# Antibody Fv binding to a Priestia helix-turn-helix transcriptional regulator

Target sequence: MMRKVIGQRLLELRESRGLPRLKVAEDIGYDQSNLSKVEKGTYAASPELLKTLAEYFNVSVAYFYGEEQEVPKELEDIGVEWISFAKEMEQENITPERIKRYIEVIKNLQKDL

Starting Fv, numbered sequentially along each chain: VH: EVQLVESGGGLVQPGGSLRLSCAASGLTFDDSLMRWVRQAPGKGLEWVSLIFRSERTYYADSVKGRFIISRHNSKNILYLQMNSLRAEDTAVYFCARFDSENEKIVWGQGTAVTVSA VL: DIQLTQSPSFLSASVGDRVTITCRASQGINNNLAWYQQKPGRAPKLLIYAASSLESGVPSRFSGSGSGTVFTLTISSLQPEDFATYYCQQNLNFPLTFGQGTKLEIK

Folding the sequences together gives this model.
Amino acid sequence: MMRKVIGQRLLELRESRGLPRLKVAEDIGYDQSNLSKVEKGTYAASPELLKTLAEYFNVSVAYFYGEEQEVPKELEDIGVEWISFAKEMEQENITPERIKRYIEVIKNLQKDL
Amino acid sequence: EVQLVESGGGLVQPGGSLRLSCAASGLTFDDSLMRWVRQAPGKGLEWVSLIFRSERTYYADSVKGRFIISRHNSKNILYLQMNSLRAEDTAVYFCARFDSENEKIVWGQGTAVTVSA
Amino acid sequence: DIQLTQSPSFLSASVGDRVTITCRASQGINNNLAWYQQKPGRAPKLLIYAASSLESGVPSRFSGSGSGTVFTLTISSLQPEDFATYYCQQNLNFPLTFGQGTKLEIK
Repeated sequence: MMRKVIGQRLLELRESRGLPRLKVAEDIGYDQSNLSKVEKGTYAASPELLKTLAEYFNVSVAYFYGEEQEVPKELEDIGVEWISFAKEMEQENITPERIKRYIEVIKNLQKDL
Repeated sequence: EVQLVESGGGLVQPGGSLRLSCAASGLTFDDSLMRWVRQAPGKGLEWVSLIFRSERTYYADSVKGRFIISRHNSKNILYLQMNSLRAEDTAVYFCARFDSENEKIVWGQGTAVTVSA
Repeated sequence: DIQLTQSPSFLSASVGDRVTITCRASQGINNNLAWYQQKPGRAPKLLIYAASSLESGVPSRFSGSGSGTVFTLTISSLQPEDFATYYCQQNLNFPLTFGQGTKLEIK
């Protein structure tokens, strides 16, 4: 069930970007046939593949689970270490909701000079 | 080979409504991203709306709340319901399809919409 | 919204010339840029996707370059069939947006 949601979101993202499957597969070093099966929901996408795709398309990994989220540019450079970041925040009792609040503040500052 | 034929254009008064159709022929209709792009006379291209196979939709700000894109997958028809039409909606409306299997974009030849009193 | 500005808006050139058209985005879009050609009374035709990738069936005299905010379309040796209007389009974010177009005319 979740495989179909993830695959559909990946297909939709690739289509909206106008990207051939072969180009995406070559750019990320993944087999084109297996990428097709992930898009169709036949194969499960590994967490590692989803992180690679998120970086490639410049989206949050959460996008693939059916959520629309924007990550400010200031946080994008730490996307590859997102799991480690989340563990650090949990240890410091900083919730995902508090992080989202910080992002909201940054977006509001970008509206003002 | 896929062909797209738009229809439903015409002359309409400001505030009126039209429904455009885009019929696809000669294909298996499994998984197409569909969109509308318009071009005012003597002007450039403007993206209007897009609909995924999942029926998730997106709109240009200029038409949001007035235009409704929809699709009927079993009939291979894309629709654009245009309400509260304005003079600035006068354009040729193209439908376009991204064929995810062949990874090519296919365009119709367009249907003309004129909004004037 | 991401605005795209093309320059020049109008270009006059002769067959055999090298032509360069520029597209500037109002924010970074990585390589999420396409180039289209349109002849009068016709639907647009995709030339370049992902900033620099040539669409199947498009002559190799067309090339695209750039990333981030500045992109170029180059025609290395202009042919009679290349006189048309050229548009850039970004597909990073909705709403999708086009540049205002560059009309390329025969000198």

All structures and binding effects described here were computed, and none was measured.

## CDR-H2 and the VL loops

The first variant combined VH S54D with VL L92R and was predicted to impair binding severely. In the starting design, which served as the initial template, VH S54 hydrogen-bonded to target E12 and VL L92 only grazed target R17. The variant could not be placed reliably on the target. Each substitution put a charge beside a like charge, so repulsion at either site was a plausible cause.

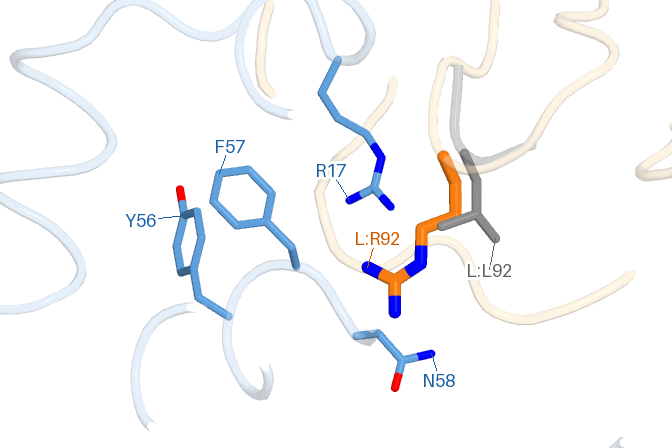
VL L92R near target R17, Y56, F57 and N58, with the old side chain in gray, the new one in orange and target residues in blue. The close-ups each come from a single predicted structure, whose polar contacts are dashed; only those that persist from model to model count as bonds in the text.

VL Y49F with VL A50Y left the modelled interaction about as strong as before. The phenylalanine still lay against target P20 but no longer against K23. At VL position 50, tyrosine kept the alanine's contact with target K23 and also reached target L19 and Y56. The gains and losses may have cancelled, and neither substitution was kept.

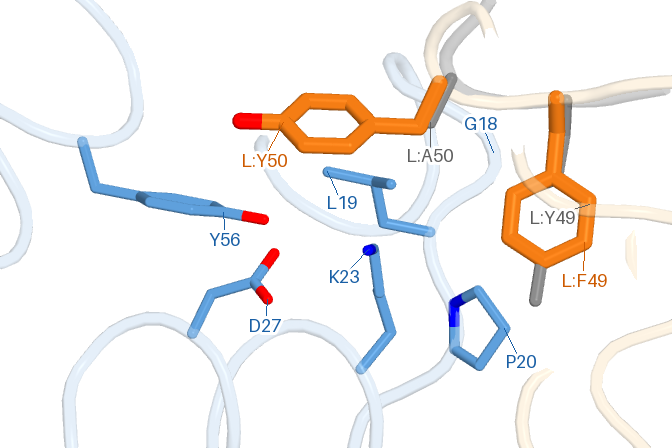
VL Y49F and A50Y with target G18, L19, P20, K23, D27 and Y56.

VL N30I and N31K, both in CDR-L1, were together predicted to improve binding. VL N30 had only brushed target N58, whereas the isoleucine packed against it. VL position 31 made no lasting contact in either form. Nearby, VL N32 gained a hydrogen bond to target R17, while VL A50 lost its contact with target K23. A closer fit of the loop may explain the gain, though the substitutions were not tested separately. This variant became the template.

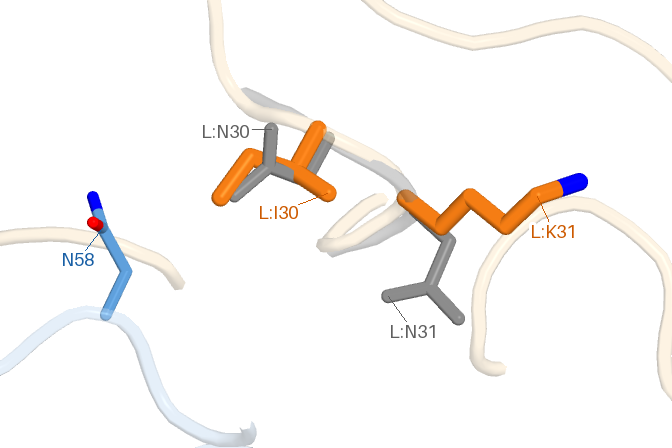
VL N30I and N31K with target N58.

Predicted binding was essentially unchanged by VL L96R in CDR-L3. The leucine had no steady contact, while the arginine hydrogen-bonded to the side chain and backbone of target S16. It also brought a positive charge close to target R17, which may have offset those bonds. The template kept its leucine.

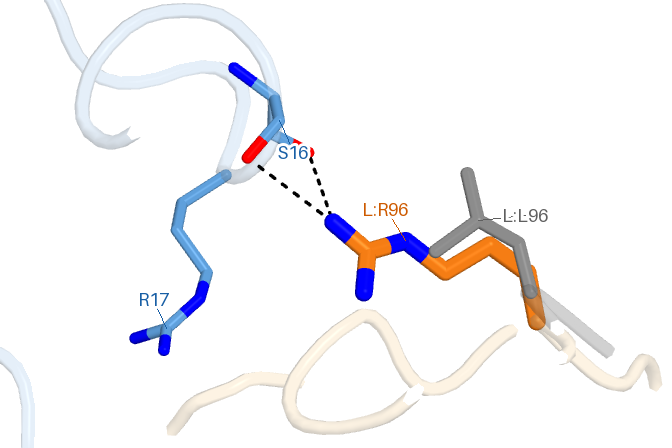
VL L96R beside target S16 and R17.

## VH loops along the target helix

With VH S54R alone, the modelled interaction got much weaker. Arginine preserved the serine's packing against target Q8 but lost its hydrogen bond to target E12, and formed no salt bridge in exchange. New contacts from VH L33 to target S16 and from VH Y58 to target E68 did not compensate. Together with the earlier aspartate variant, this suggested that the site suited a small hydroxyl group better than either charge.

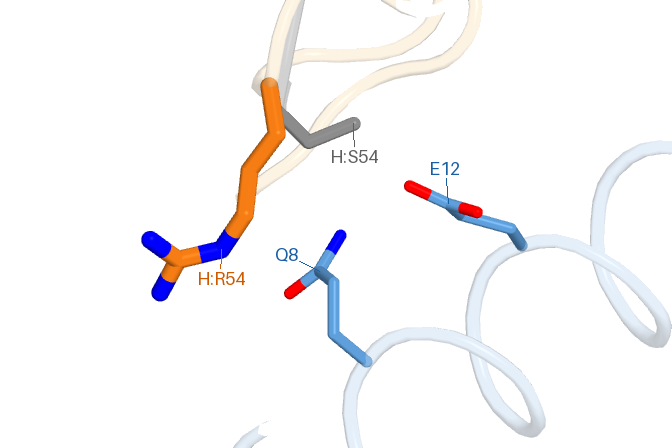
VH S54R with target Q8 and E12.

Pairing VH R56Y with VH S100N was predicted to impair binding greatly. In the template, VH R56 formed a salt bridge with target E12 and lay against target R9 despite their like charges. VH S100 sat at the fringe of target R14, E15 and R21. No dependable model of the complex emerged. Tyrosine could not have kept the salt bridge, but either substitution may have contributed.

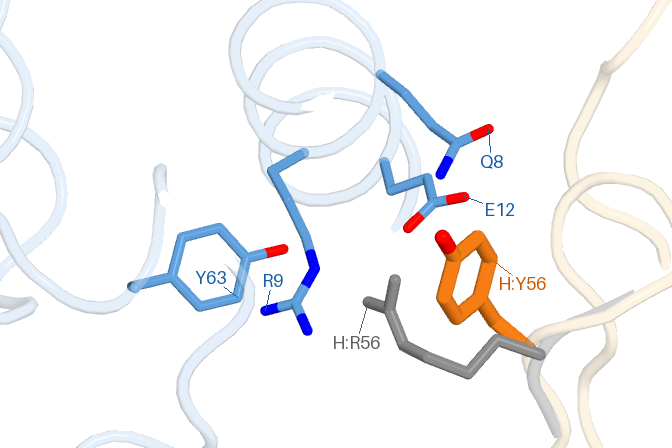
VH R56Y, laid onto the template's pose, with target Q8, R9, E12 and Y63.

Two charge-preserving substitutions, VH D31E and VH E103D, made little difference to predicted binding. The shorter aspartate at VH position 103 kept the salt bridge to target R14 and the packing against P20, but gave up the packing and backbone hydrogen bond with target R21. VH position 31 lost a marginal contact with target E15, which VH S100 now packed against. The R21 contacts appeared dispensable in this setting, and the template stayed as it was.

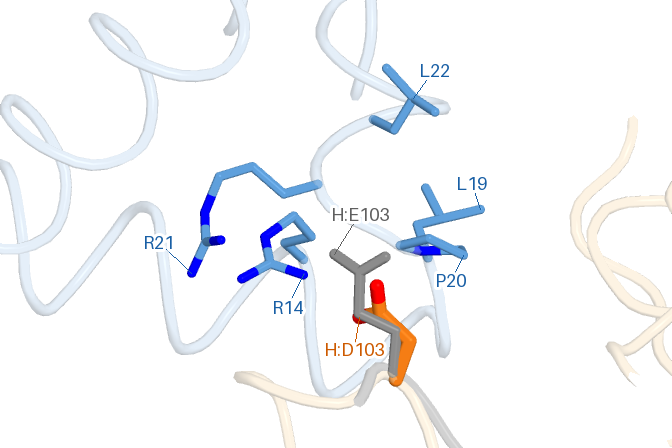
VH E103D with target R14, L19, P20, R21 and L22.

## The VH loops and VL position 49

The modelled interaction became far weaker when VH S32Q was combined with VL Y49W. The VL framework tyrosine had rested on target L19, P20 and K23, while VH S32 scarcely reached target E15. The variant had no well-defined binding mode, so its contacts could not be compared. Tryptophan may have been too bulky for the tyrosine's place, although the glutamine could also have been responsible.

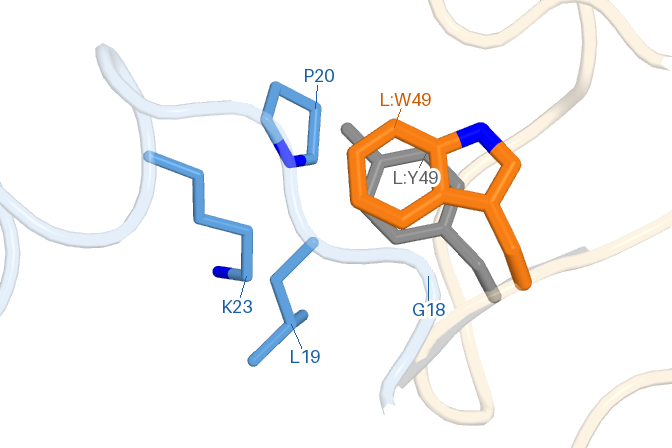
VL Y49W with target G18, L19, P20 and K23.

VH L33I together with VH S100N was predicted to impair binding sharply. VH L33 had packed against target E15, and VH S100 lay loosely by target R14, E15 and R21. The variant's position on the target was uncertain, leaving it open whether the altered branching in CDR-H1 or the larger amide in CDR-H3 mattered more.

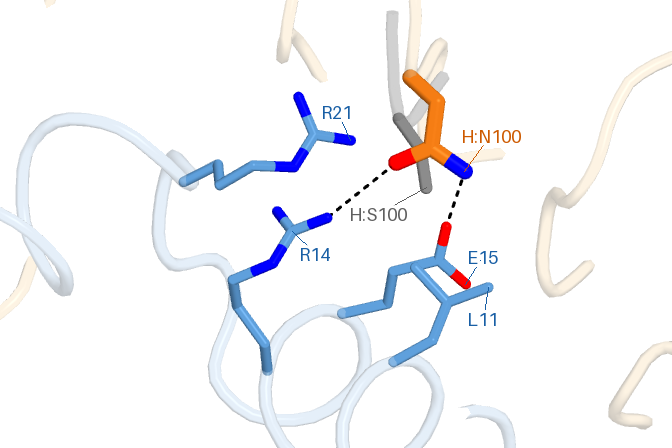
VH S100N with target L11, R14, E15 and R21.

When VH S100N was instead paired with VH S32F, the modelled interaction got weaker. The phenylalanine, like the serine before it, only skimmed target E15. The asparagine made new hydrogen bonds to target R14 and E15 and packed against E15, so the contacts did not explain the loss. Burying polar groups can cost more than their hydrogen bonds return. That would fit the decline in every variant carrying VH S100N, though it was never tried alone.

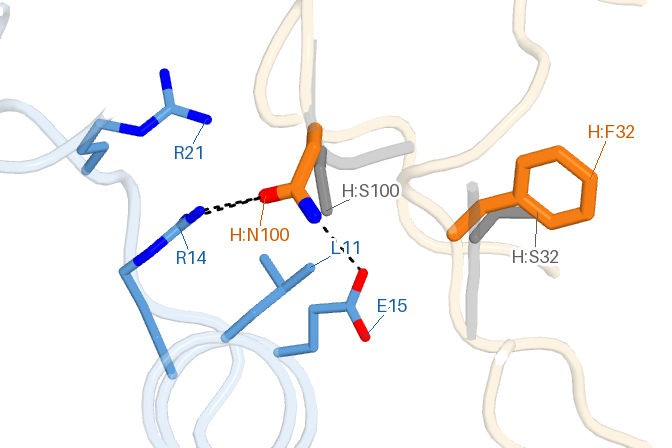
VH S100N and S32F with target L11, R14, E15 and R21.

VH S32N with VH F98V had no clear effect on predicted binding and was not carried forward. Valine lost the phenylalanine's packing against target E15 and G18, and VL N32 lost its hold on target R17. VH position 32 stayed marginal to target E15. The contacts did not show why these losses were tolerated, but the aromatic ring seemed not to be essential.

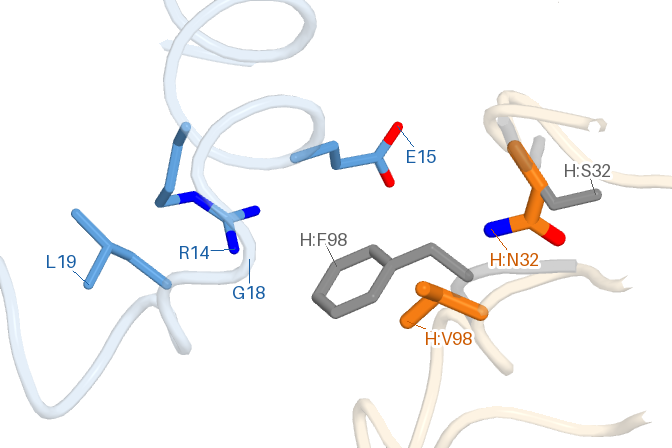
VH S32N and F98V with target R14, E15, G18 and L19.

On its own, VH R56F made the modelled interaction much weaker. No reliable placement was found for the variant. Phenylalanine removed the like charge beside target R9, but also the means to form a salt bridge with target E12. This agreed with the earlier tyrosine variant and suggested that the salt bridge outweighed the nearby repulsion.

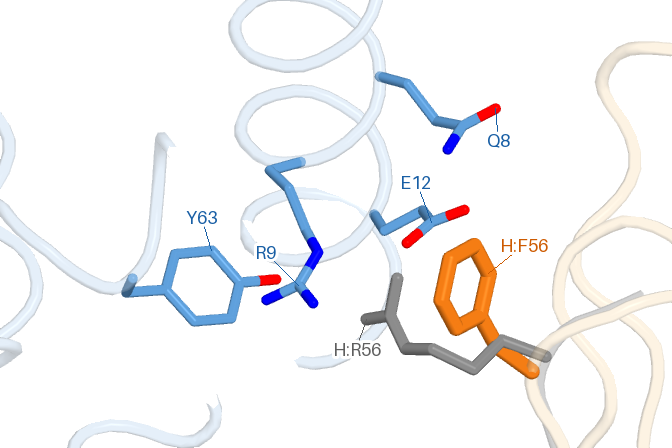
VH R56F, laid onto the template's pose, with target Q8, R9, E12 and Y63.

The combination of VH E103R and VL Y49S was predicted to impair binding. The arginine still packed against target P20 but lost the glutamate's salt bridge to target R14 and its contacts with R21. The small serine retained none of the tyrosine's packing on target L19, P20 and K23. VH E101 took over the pairing with target R14 and VH S100 gained packing, while VH L33 and F98 lost contact with target E15. Charge reversal, loss of the ring or both could have caused the decline.

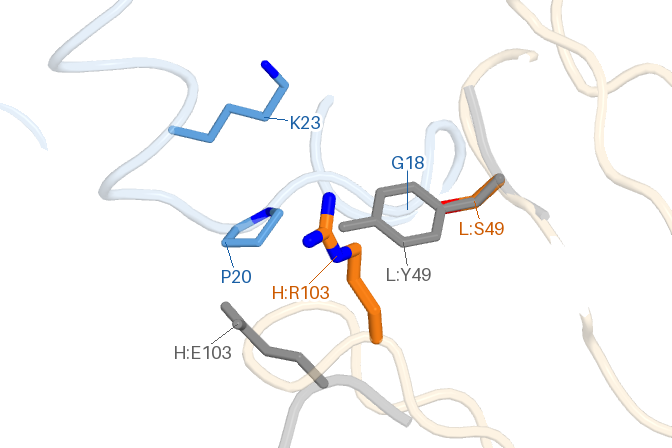
VH E103R and VL Y49S with target G18, P20 and K23, the old binder laid onto the new pose.

## CDR-H1 and VH position 58

VH L33V with VH Y58E was predicted to improve binding greatly. Leucine had touched only target E15, whereas valine packed against target E12, E15 and S16 and hydrogen-bonded to E15 through its own backbone. VH Y58 had just reached target E68, and the glutamate made no steady contact.

VH R53 also joined the interface, packing against target L11 and making a backbone hydrogen bond to target E12. Against this, VH D30 came near the like-charged target E15, and packing was lost between VH S54 and target Q8 and between VL N32 and target R17. The shorter valine may have let the VH loops settle closer to the helix, but its effect was not separated from the glutamate's. Both substitutions entered the template.

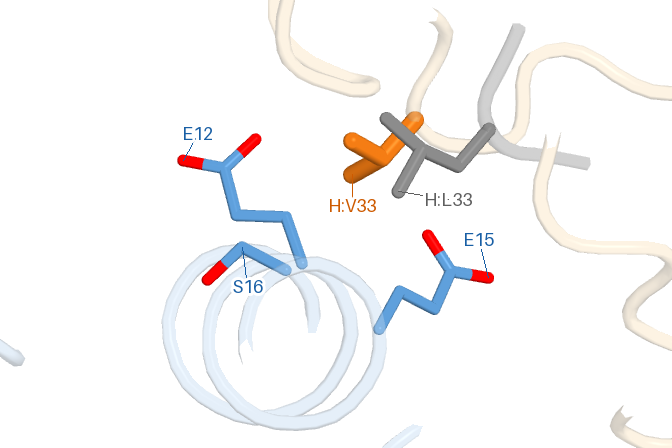
VH L33V with target E12, E15 and S16.

The modelled interaction was about the same after VH D31N. Neither side chain made a lasting contact with the target, which suggested that the charge here mattered little. The aspartate was retained.

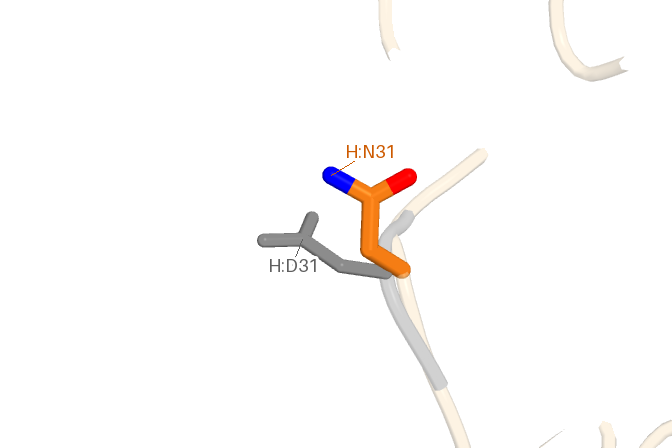
VH D31N, with no target residue close enough to be drawn.

VH M34S made the modelled interaction stronger. Neither methionine nor serine engaged the target directly, but their neighbours changed. VH R35 gained a hydrogen bond to the backbone of target E15, VH R53 packed against target E12 and E15, and VH D30 no longer sat close to target E15. This position usually points into the VH domain, so a smaller residue may have allowed CDR-H1 to shift. The variant became the template.

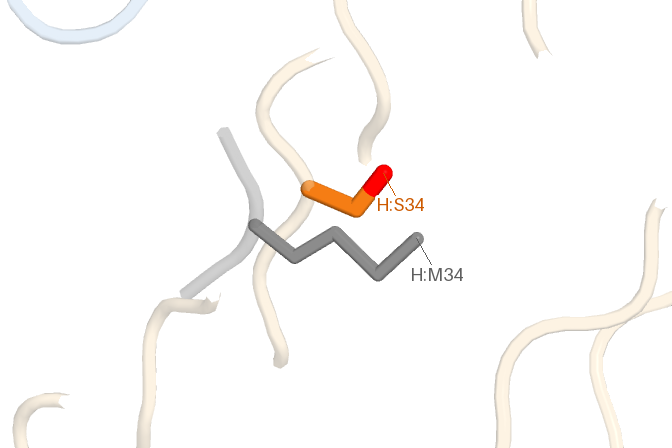
VH M34S, with no target residue near enough to be shown.

## CDR-H3 and the edge of CDR-L1

VH F98D combined with VL G28N was predicted to impair binding heavily. VH F98 had packed against target E15 and G18, while VL G28 had no steady contact. The variant gave no trustworthy structure of the complex. Since valine had been tolerated at VH position 98, a negative charge beside target E15 seemed a likelier cause than loss of the ring, although an effect of replacing the VL glycine could not be excluded.

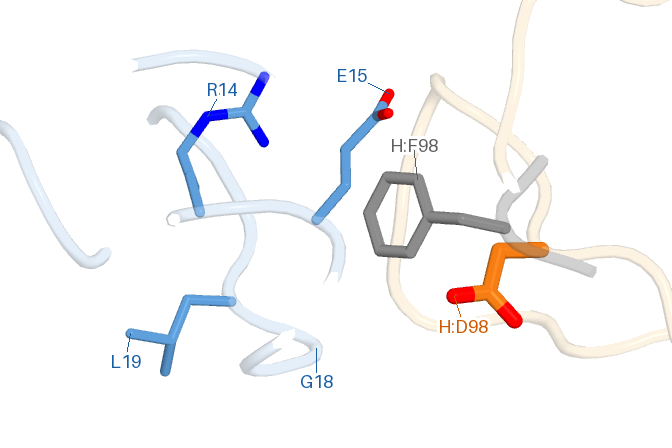
VH F98D with target R14, E15, G18 and L19.

VH F98Y left predicted binding roughly level. Tyrosine kept the packing against target E15 and G18 and added a hydrogen bond to the backbone of target L19, and VH R56 gained contact with target E68. However, VH R35 lost its bond to target E15, and VH E103 lost its packing and salt bridge with target R21. These changes appeared to balance, and the template kept phenylalanine.

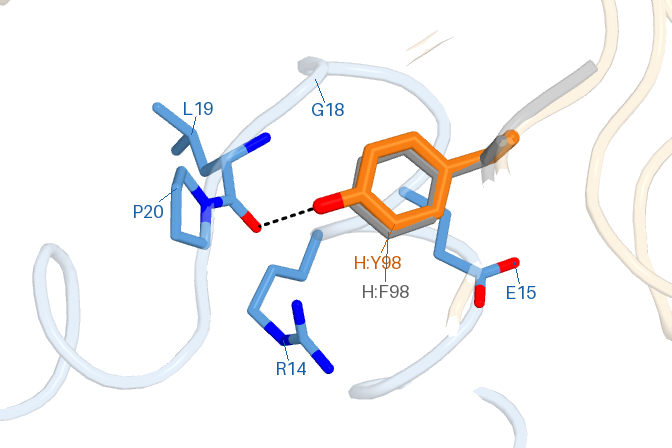
VH F98Y with target R14, E15, G18, L19 and P20.

## The whole interface

The best design carried VH L33V, M34S and Y58E with VL N30I and N31K. Its interface was modelled with confidence, and its predicted binding was much stronger than that of the starting Fv.

Final sequence: VH: EVQLVESGGGLVQPGGSLRLSCAASGLTFDDSVSRWVRQAPGKGLEWVSLIFRSERTEYADSVKGRFIISRHNSKNILYLQMNSLRAEDTAVYFCARFDSENEKIVWGQGTAVTVSA VL: DIQLTQSPSFLSASVGDRVTITCRASQGIIKNLAWYQQKPGRAPKLLIYAASSLESGVPSRFSGSGSGTVFTLTISSLQPEDFATYYCQQNLNFPLTFGQGTKLEIK

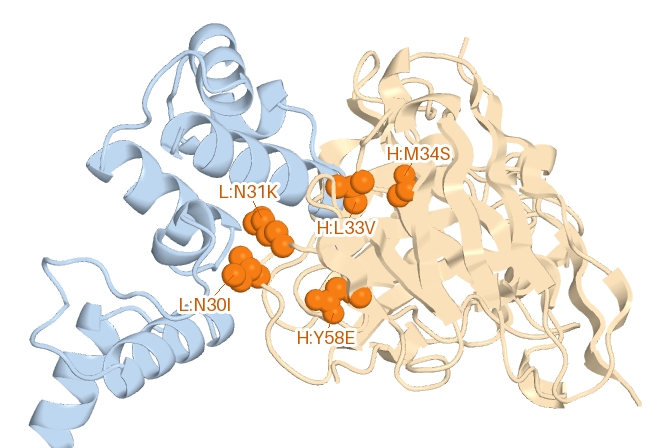
The final complex, with the target in pale blue, the binder in pale orange and side chains that differ from the start as orange spheres.

The predictions favored a close fit around target E12 and E15. Target E12 was best served by a small hydroxyl at VH 54 and an arginine at VH 56, with VH F52 and R53 packed alongside. Smaller residues in CDR-H1 were also favored: valine at VH 33, tested together with glutamate at VH 58, and serine at VH 34.

Farther along, the models favored an acidic residue at VH 103 facing target R14, an uncharged hydrophobic or aromatic residue at VH 98, and tyrosine or phenylalanine at VL 49 against target P20. VL I30, introduced with K31, packed against target N58, and the unvaried VL N91 held target R17.

The clearest things to avoid were arginine at VH 54 and an aromatic ring in place of VH R56. Paired substitutions also cautioned against aspartate at VH 54 or 98, arginine at VH 103 or VL 92, asparagine at VH 100, and tryptophan or serine at VL 49.